# Fitting a minibinder to Zmp:0000001268

The binder covers a surface of Zmp:0000001268, a protein from teleost fish, that is made of helices, loops and the end of the chain. Aromatic and aliphatic side chains lie here among polar groups and exposed backbone. The structures described here are computed, and the effect of each change is inferred from a prediction of the interface, with nothing measured.

Target sequence: MAIFKRVLFISSLMPLILSYPFYPPTCYTKVLSMARDLTQWAADLKRDPETSTCMARMPNLYIDVHNGCVMYKMSTYLQMVESLRQRRCAYTRDVRKLGVTMRQLFIIMSERCHGDLVFTGFDCSALER

Starting design, a minibinder of 87 residues: MEKKLRILKKLRKSLEKAEKEGDRNKLLAIINVLQSYLNTSNIPELEKYRDTAEYFRENQKKVTFEEVKELIDKMIEELEEEIKKQQ

Predicted structure:
């Protein structure tokens, strides 16, 4: 009885569920996921033989979305990635994609998710240099 | 409080460089840092600037370098005054 009722109910609801927008991950979870991926990807590019020579001059990237200065750190890193174009290093697809993806995260954090982020630290060491 | 003043002064210097280079991405980064600064610093003397910083964030496409410079300069002046009182 209950199983039959659930099967019929699920079948009746599938069109309604599909027509509703999926509730997207929270802005926080999207930002956190992208930050983790970018952090790992930059590290991978420093180790990858194809890109490691160009990426060797880049600082280690760690995007901590709970750092109140993270947007400043990201903007500085983006300038450095874009400078790689003039050194012929940015001709690789992976380096260009890193820059594009980082810019997308910057926009998401500044325009769409800013109010959803909780800052637990304030490390502005990039300004102290 | 002196460390926090030093951060504002560095932001102000970075903002001048960004203006000279026409770097609006750096301007937006500085606006976000200022809001985070105000939200985490818990400095009562700066609370009156919180609404202005939020206005800049909400109106990022229209905000000018001059408006942000003016805010930072007022915040610096406020902290310099408070440091003097403690001496």
């Amino acid at each position: 009885m209950a199983i039959f009722k659930r099967v019929l109910f699920i079948s009746s609801l599938m069109p309604l569920i599909l027509s509703y927008p999926f509730y997207p991950p929270t802005c926080y979870t999207k930002v956190l996921s992208m930050a983790r991926d970018l952090t790992q990807w930059a590290a991978d590019l420093k180790r990858d033989p194809e890109t490691s020579t160009c990426m060797a001059r880049m600082p280690n990237l760690y995007i901590d979305v709970h750092n109140g200065c993270v947007m400043y750190k990201m903007s500085t890193y983006l300038q450095m990635v874009e400078s790689l174009r003039q050194r012929r290093c940015a001709y690789t697809r992976d380096v260009r994609k890193l820059g594009v993806t980082m810019r997308q995260l910057f926009i998401i954090m500044s325009e769409r998710c800013h109010g959803d982020l909780v800052f637990t630290g304030f490390d502005c060491s990039a300004l102290e240099r | 409080m002196e460390k926090k003043l030093r951060i504002l002064k560095k932001l102000r210097k970075s903002l001048e460089k960004a203006e000279k280079e026409g770097d609006r991405n750096k301007l937006l980064a500085i606006i976000n840092v200022l809001q985070s600064y105000l939200n985490t610093s818990n400095i009562p003397e700066l609370e009156k600037y919180r609404d202005t910083a939020e206005y800049f964030r909400e109106n990022q496409k229209k905000v000018t370098f001059e408006e942000v410079k003016e805010l930072i300069d007022k915040m610096i002046e406020e902290l310099e005054e408070e440091i003097k009182k403690q001496q």

Every change is made in the binder. Each mutant is built from and compared with the parent sequence, meaning the best design up to that point, which stays in place unless a mutant improves on it.

## The binder's helices and the loop beyond them

Ile30Lys is expected to hurt badly. In the parent, Ile30 on helix 2 rests against the target's Tyr72, whereas the mutant cannot be placed on the target with confidence. A branched hydrocarbon suits an aromatic ring, and a flexible, charged lysine probably covers it poorly.

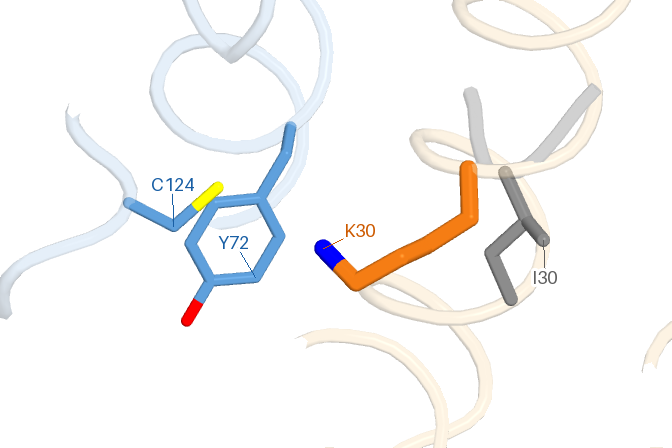
Ile30Lys beside the target's Tyr72 and Cys124, with the old side chain in gray, the new one in orange and target residues in blue. In every panel, a dashed line is a polar contact in that particular model; a bond that most other predictions lack is treated as absent in the text.

With Ile7Phe, the modelled interface deteriorates. Ile7, on helix 1, touches the target's Phe122, and the larger ring also reaches Cys69, Cys124 and Leu127. However, the binder's Lys10 loses its packing against the target's Leu127. The ring may gain its contacts at the cost of its neighbour's fit.

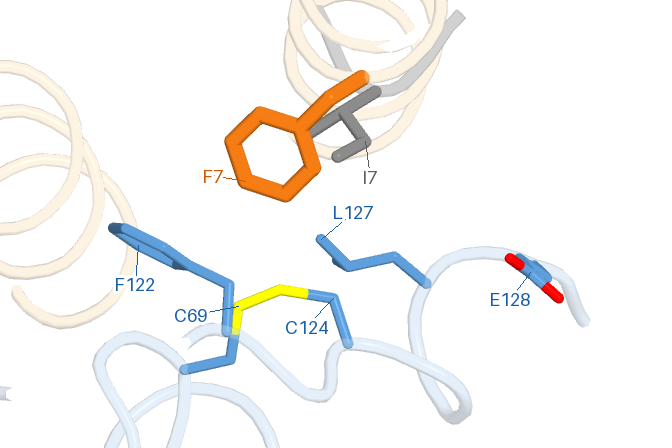
Ile7Phe with the target's Cys69, Phe122, Cys124, Leu127 and Glu128.

The predicted effect of Gln60Arg is negative. From a binder loop, Gln60 donates a hydrogen bond to the backbone of the target's Ser110. Arginine gives this up and lies against Glu111 instead. Proximity to an opposite charge apparently does not repay the lost bond.

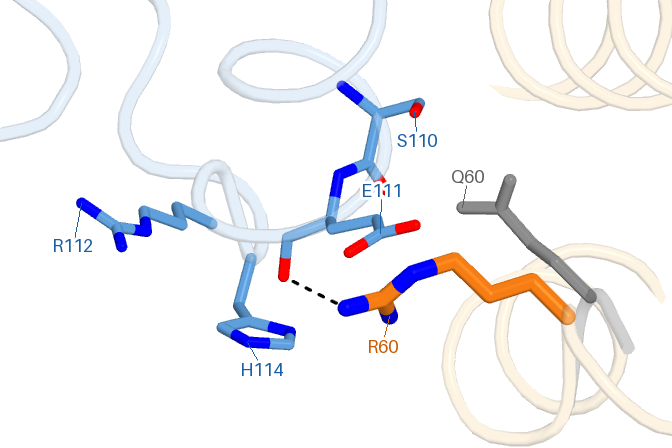
Gln60Arg near the target's Ser110, Glu111, Arg112 and His114.

Ala29Asn makes the modelled interaction much weaker. Ala29, on helix 2, fits against the target's Met71 and Phe106, and with asparagine no reliable binding arrangement emerges. A larger, polar side chain is probably hard to accommodate between these nonpolar groups.

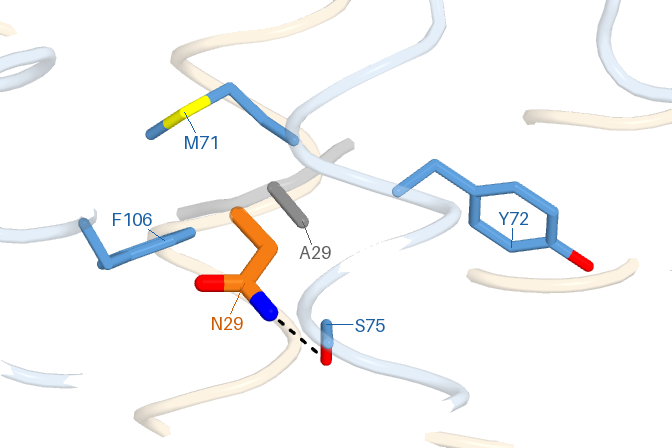
Ala29Asn with the target's Met71, Tyr72, Ser75 and Phe106.

## Helix 1 and the middle of helix 2

Arg6Tyr is expected to make little difference. Arg6, on helix 1, has no consistent partner on the target at this stage, and tyrosine only grazes the target's Glu128. Little is lost or gained, so arginine stays.

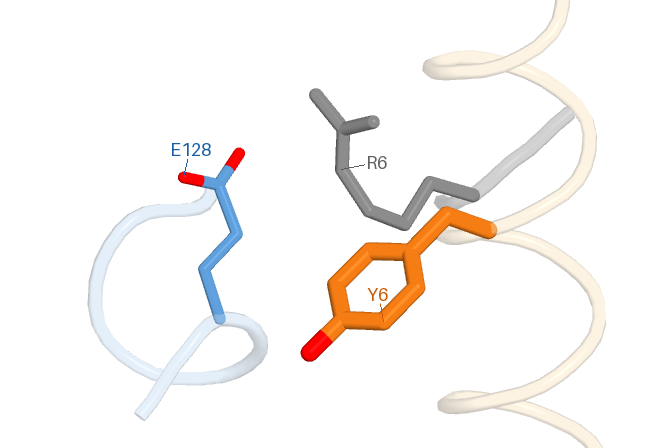
Arg6Tyr beside the target's Glu128.

The modelled interface deteriorates sharply with Asn32Asp. Asn32, on helix 2, lies against the target's Met71 and His114 and forms a hydrogen bond with the histidine. The mutant's position on the target is uncertain. Aspartate has nearly the same shape, so the likely cause is its negative charge or the loss of the amide's hydrogen bond donor.

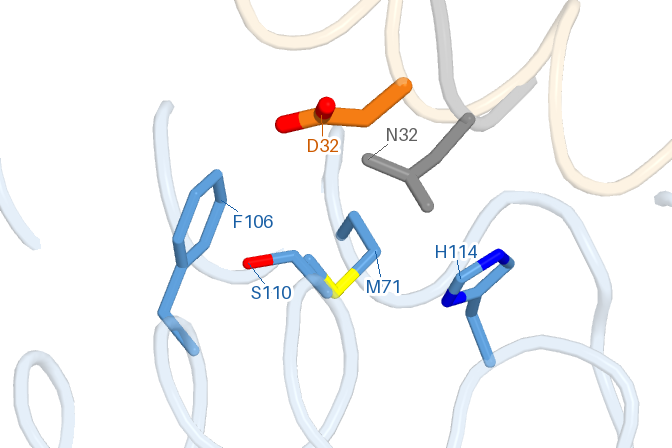
Asn32Asp among the target's Met71, Phe106, Ser110 and His114.

Together, Leu28Arg and Ser36Asp are expected to hurt. Both sit on helix 2, where Leu28 brushes the target's Phe106, while Ser36 bonds to the backbone of the target's Gly68 and nestles against Phe119 and Phe122. The double mutant yields no dependable pose. Aspartate would put a charge near aromatic rings and could not donate serine's hydrogen bond, but either change could be responsible.

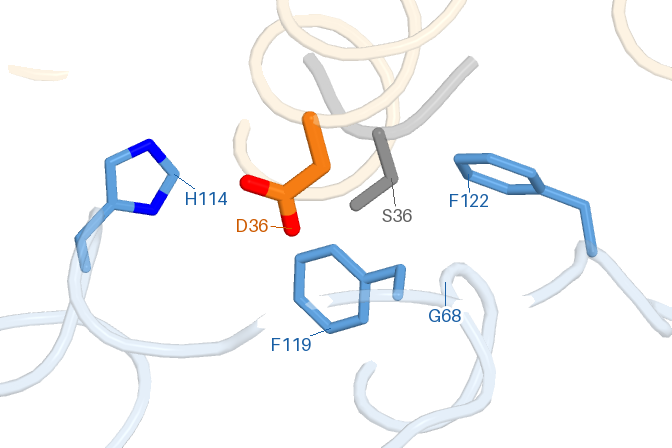
Ser36Asp with the target's Gly68, His114, Phe119 and Phe122.

For Leu11Tyr, the predicted effect is strongly negative. Leu11, on helix 1, makes a hydrophobic contact with the target's Leu127, and the mutant has no well-defined placement. The site seems to suit a compact nonpolar side chain better than a long ring tipped with a hydroxyl.

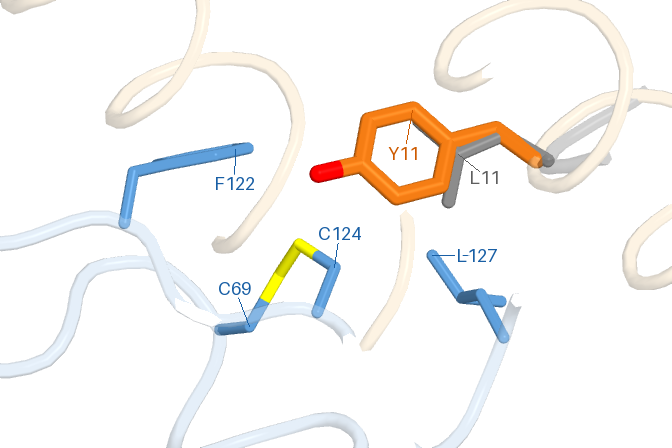
Leu11Tyr, laid onto the parent's pose, with the target's Cys69, Phe122, Cys124 and Leu127.

## Around the target's Phe106, Tyr72 and tail

Asn25Leu combined with Arg57Ala makes the modelled interaction much stronger. Near the start of helix 2, Asn25 only skims the target's Phe106, whereas leucine settles against the ring. On helix 3, alanine gives up the contact that Arg57 makes with the target's His114. Elsewhere, the binder's Lys10 gains hydrogen bonds to the backbone of the target's Leu127, Glu128 and Arg129.

Covering an aromatic ring with leucine is a plausible source of the gain, although neither change is tested alone. Both are carried into the new parent sequence, in which the binder's Asn32 and Gln35 form hydrogen bonds with the target's Arg112.

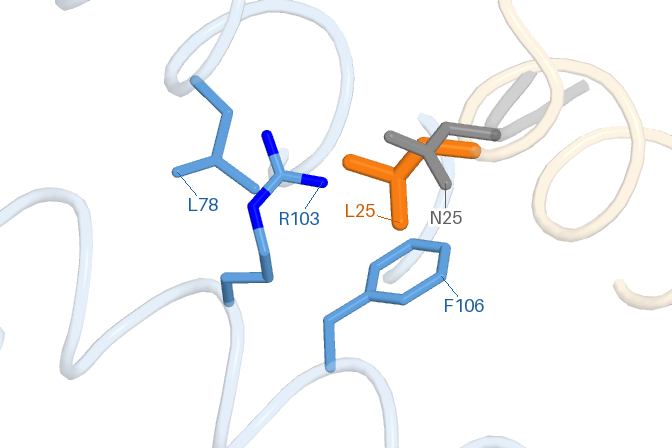
Asn25Leu with the target's Leu78, Arg103 and Phe106.

The pair Ala29Phe and Gln35Trp is expected to hurt severely. In the parent, Ala29 touches the target's Phe106 and Gln35 bonds to its Arg112. With large rings at both of these helix 2 positions, the binder cannot be confidently positioned. Crowding at position 29 would agree with the earlier asparagine result, but the tryptophan may also contribute.

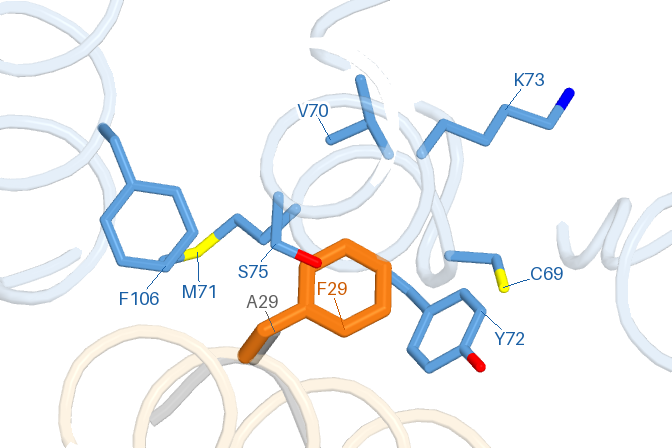
Ala29Phe, laid onto the parent's pose, with target residues including Met71, Tyr72, Ser75 and Phe106.

Ile30Leu has a negative predicted effect. Leucine still meets the target's Tyr72, and the binder's Ser36 gains contact with the target's Phe119. However, the binder's Leu11 loses the contact it has with Tyr72 in this parent, and Lys10 loses its bond to the backbone of the target's Arg129. Taken with the lysine mutant, this suggests that position 30 depends on isoleucine's shape as well as its hydrophobicity.

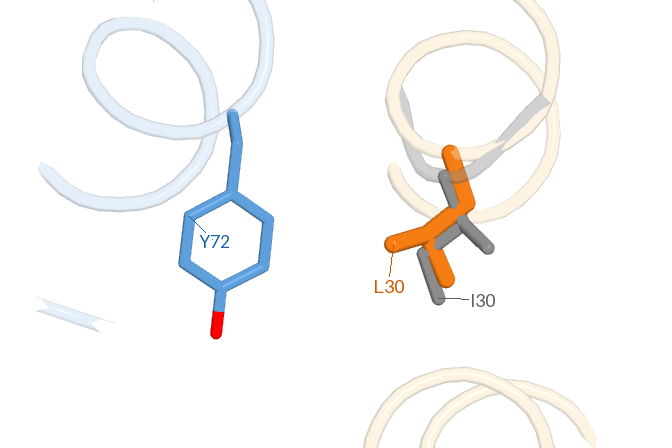
Ile30Leu against the target's Tyr72.

Lys10His leaves the modelled interface about as good as before. Histidine on helix 1 keeps the contact with the target's Leu127, but loses lysine's packing on Glu128 and its backbone hydrogen bonds along the target's tail. The binder's Ser36 again picks up the target's Phe119. The lost bonds appear to be worth little, perhaps because water competes for them, and the parent keeps lysine.

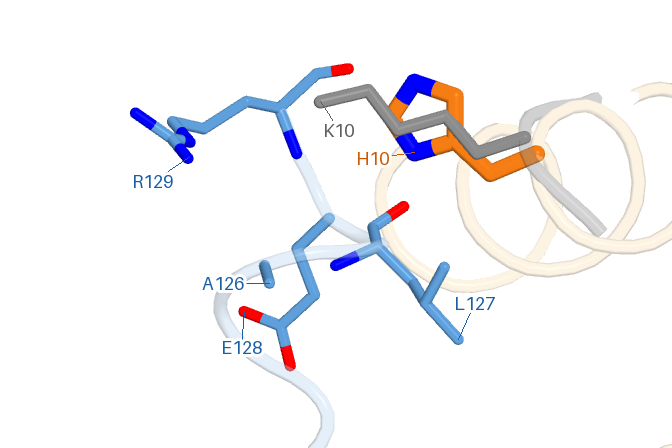
Lys10His alongside the target's Ala126, Leu127, Glu128 and Arg129.

With Val33Asn, the modelled interaction gets far weaker. Val33, in the middle of helix 2, sits against the target's Cys69 and Phe122, and the mutant finds no convincing pose. Asparagine is similar in size, so the likely penalty is burying a polar amide in nonpolar surroundings.

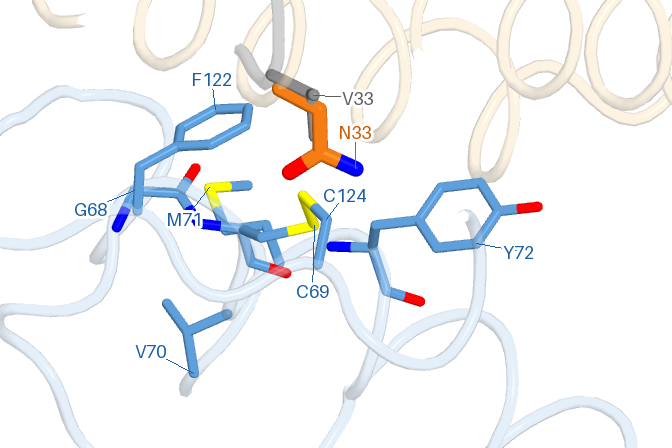
Val33Asn, laid onto the parent's pose, with target residues including Cys69, Tyr72, Phe122 and Cys124.

## The target's Phe122 loop and its surroundings

Thr40Phe is expected to help. Thr40, toward the end of helix 2, scarcely reaches the target's Phe122, while phenylalanine lies across the loop formed by Phe119, Thr120, Gly121 and Phe122. The ring probably fills space that threonine leaves open.

Helix 1 also adjusts: its Arg6 gains a bond to the backbone of the target's Glu128, and its Ile7 meets the target's Leu127. The binder's Lys10 releases the backbone of those same target residues. Thr40Phe joins the parent sequence.

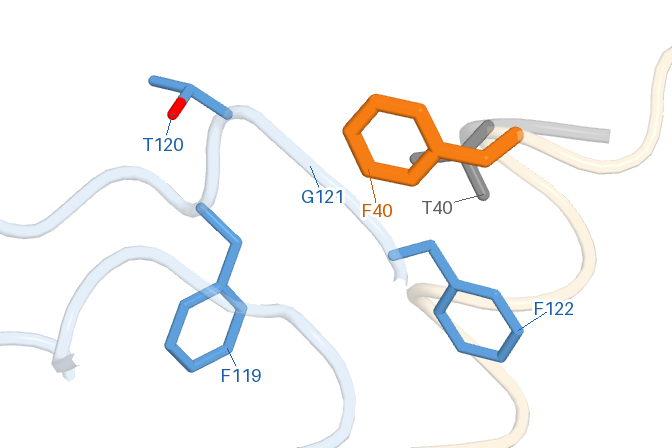
Thr40Phe with the target's Phe119, Thr120, Gly121 and Phe122.

The predicted effect of Gln35His is neutral. Like glutamine, histidine at this helix 2 position forms a hydrogen bond with the target's Arg112. Either side chain can evidently serve as the acceptor, and glutamine is retained.

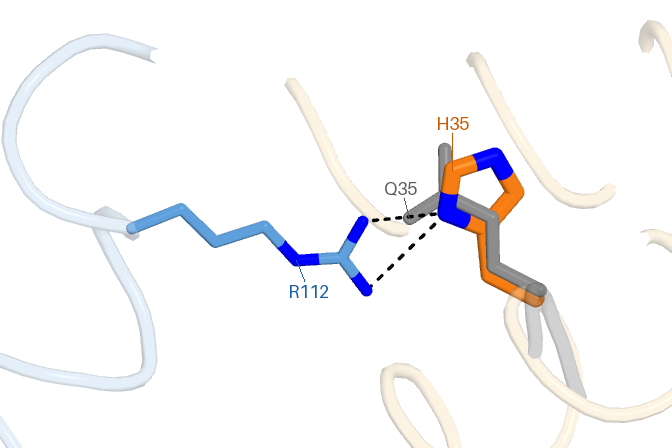
Gln35His beside the target's Arg112.

Under Leu11Glu, the modelled interface deteriorates greatly. Leu11 now touches both Tyr72 and Leu127 of the target, and replacing it leaves the binder without a trustworthy placement. Glutamate would bring a charge into a hydrophobic contact. As with tyrosine, the result points to a need for a medium-sized nonpolar residue.

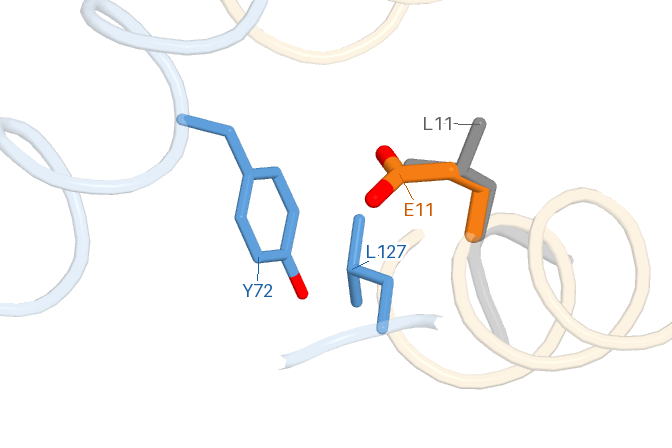
Leu11Glu, laid onto the parent's pose, with the target's Tyr72 and Leu127.

Asn32Gln together with Gln60Tyr makes the modelled interaction weaker. The longer Gln32 stays against the target's Met71, but bonds to its backbone instead of to Arg112. Tyr60 trades the bond to the target's Ser110 backbone for packing and a hydrogen bond with Glu111.

The binder's Leu28 gains contact with the target's Ser110, and Ala29 with Met71 and Tyr72, while Arg6 loses its packing on the target's Glu128 and Val33 on Cys69. The shift toward Glu111 recalls Gln60Arg, but the cost cannot be assigned to either change alone.

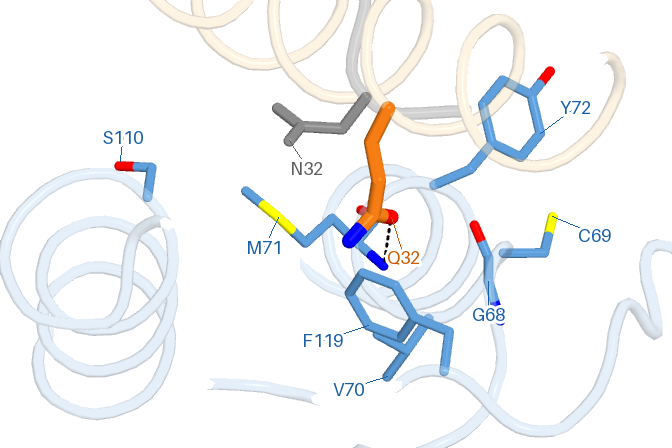
Asn32Gln with target residues including Gly68, Met71, Ser110 and Phe119.

Tyr37Arg is expected to hurt considerably. Arginine on helix 2 still lies against the target's Phe122, as tyrosine does. Yet the binder's Ser36 loses contact with that ring, and Arg6 loses both its packing and its backbone bond at the target's Glu128. Tyrosine's rigid ring may support the neighbouring contacts, though these losses only partly explain so large an effect.

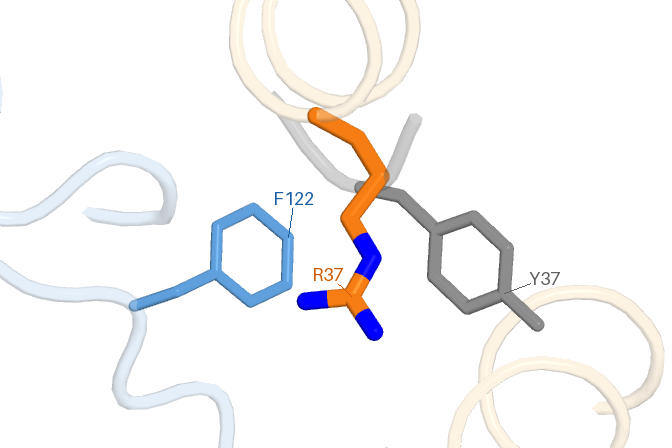
Tyr37Arg against the target's Phe122.

## The whole interface

The best design carries Asn25Leu, Thr40Phe and Arg57Ala. Its interface is predicted with confidence and is modelled as far better than that of the starting design.

Final sequence: MEKKLRILKKLRKSLEKAEKEGDRLKLLAIINVLQSYLNFSNIPELEKYRDTAEYFAENQKKVTFEEVKELIDKMIEELEEEIKKQQ

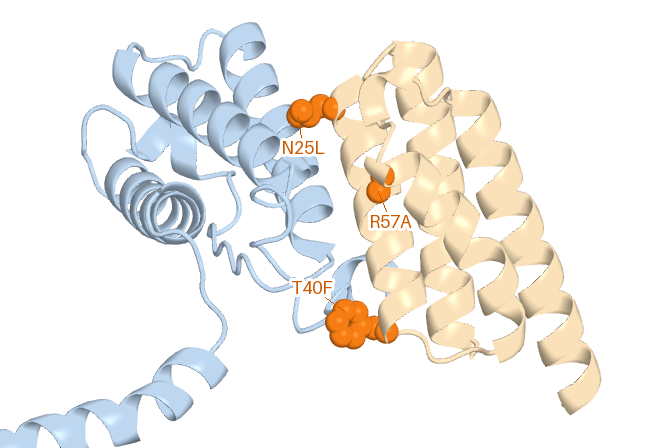
The final complex, with the target in pale blue, the binder in pale orange and side chains that differ from the start as orange spheres.

The predictions favor a binder that covers the target's aromatic residues with closely fitted, largely nonpolar side chains. The binder's Leu11 and Ile30 meet the target's Tyr72, and its Val33, Tyr37 and Phe40 gather around the target's Phe122. Against the target's Phe106, they favor a small alanine at position 29 and leucine at 25, the latter supported only in combination with Arg57Ala.

Among the polar contacts, the predictions favor keeping Asn32 near the target's Met71 and Arg112, Gln60 on its Ser110 backbone and, less certainly, Ser36 on its Gly68 backbone. Position 35 accepts glutamine or histidine, and positions 6 and 10 each tolerate the substitution tried. The changes to avoid are polar or charged replacements at 11, 29, 30 and 33, aspartate at 32 and arginine at 37. Added aromatic bulk is favored at 40, where there appears to be room for it, and disfavored at 7 and 11.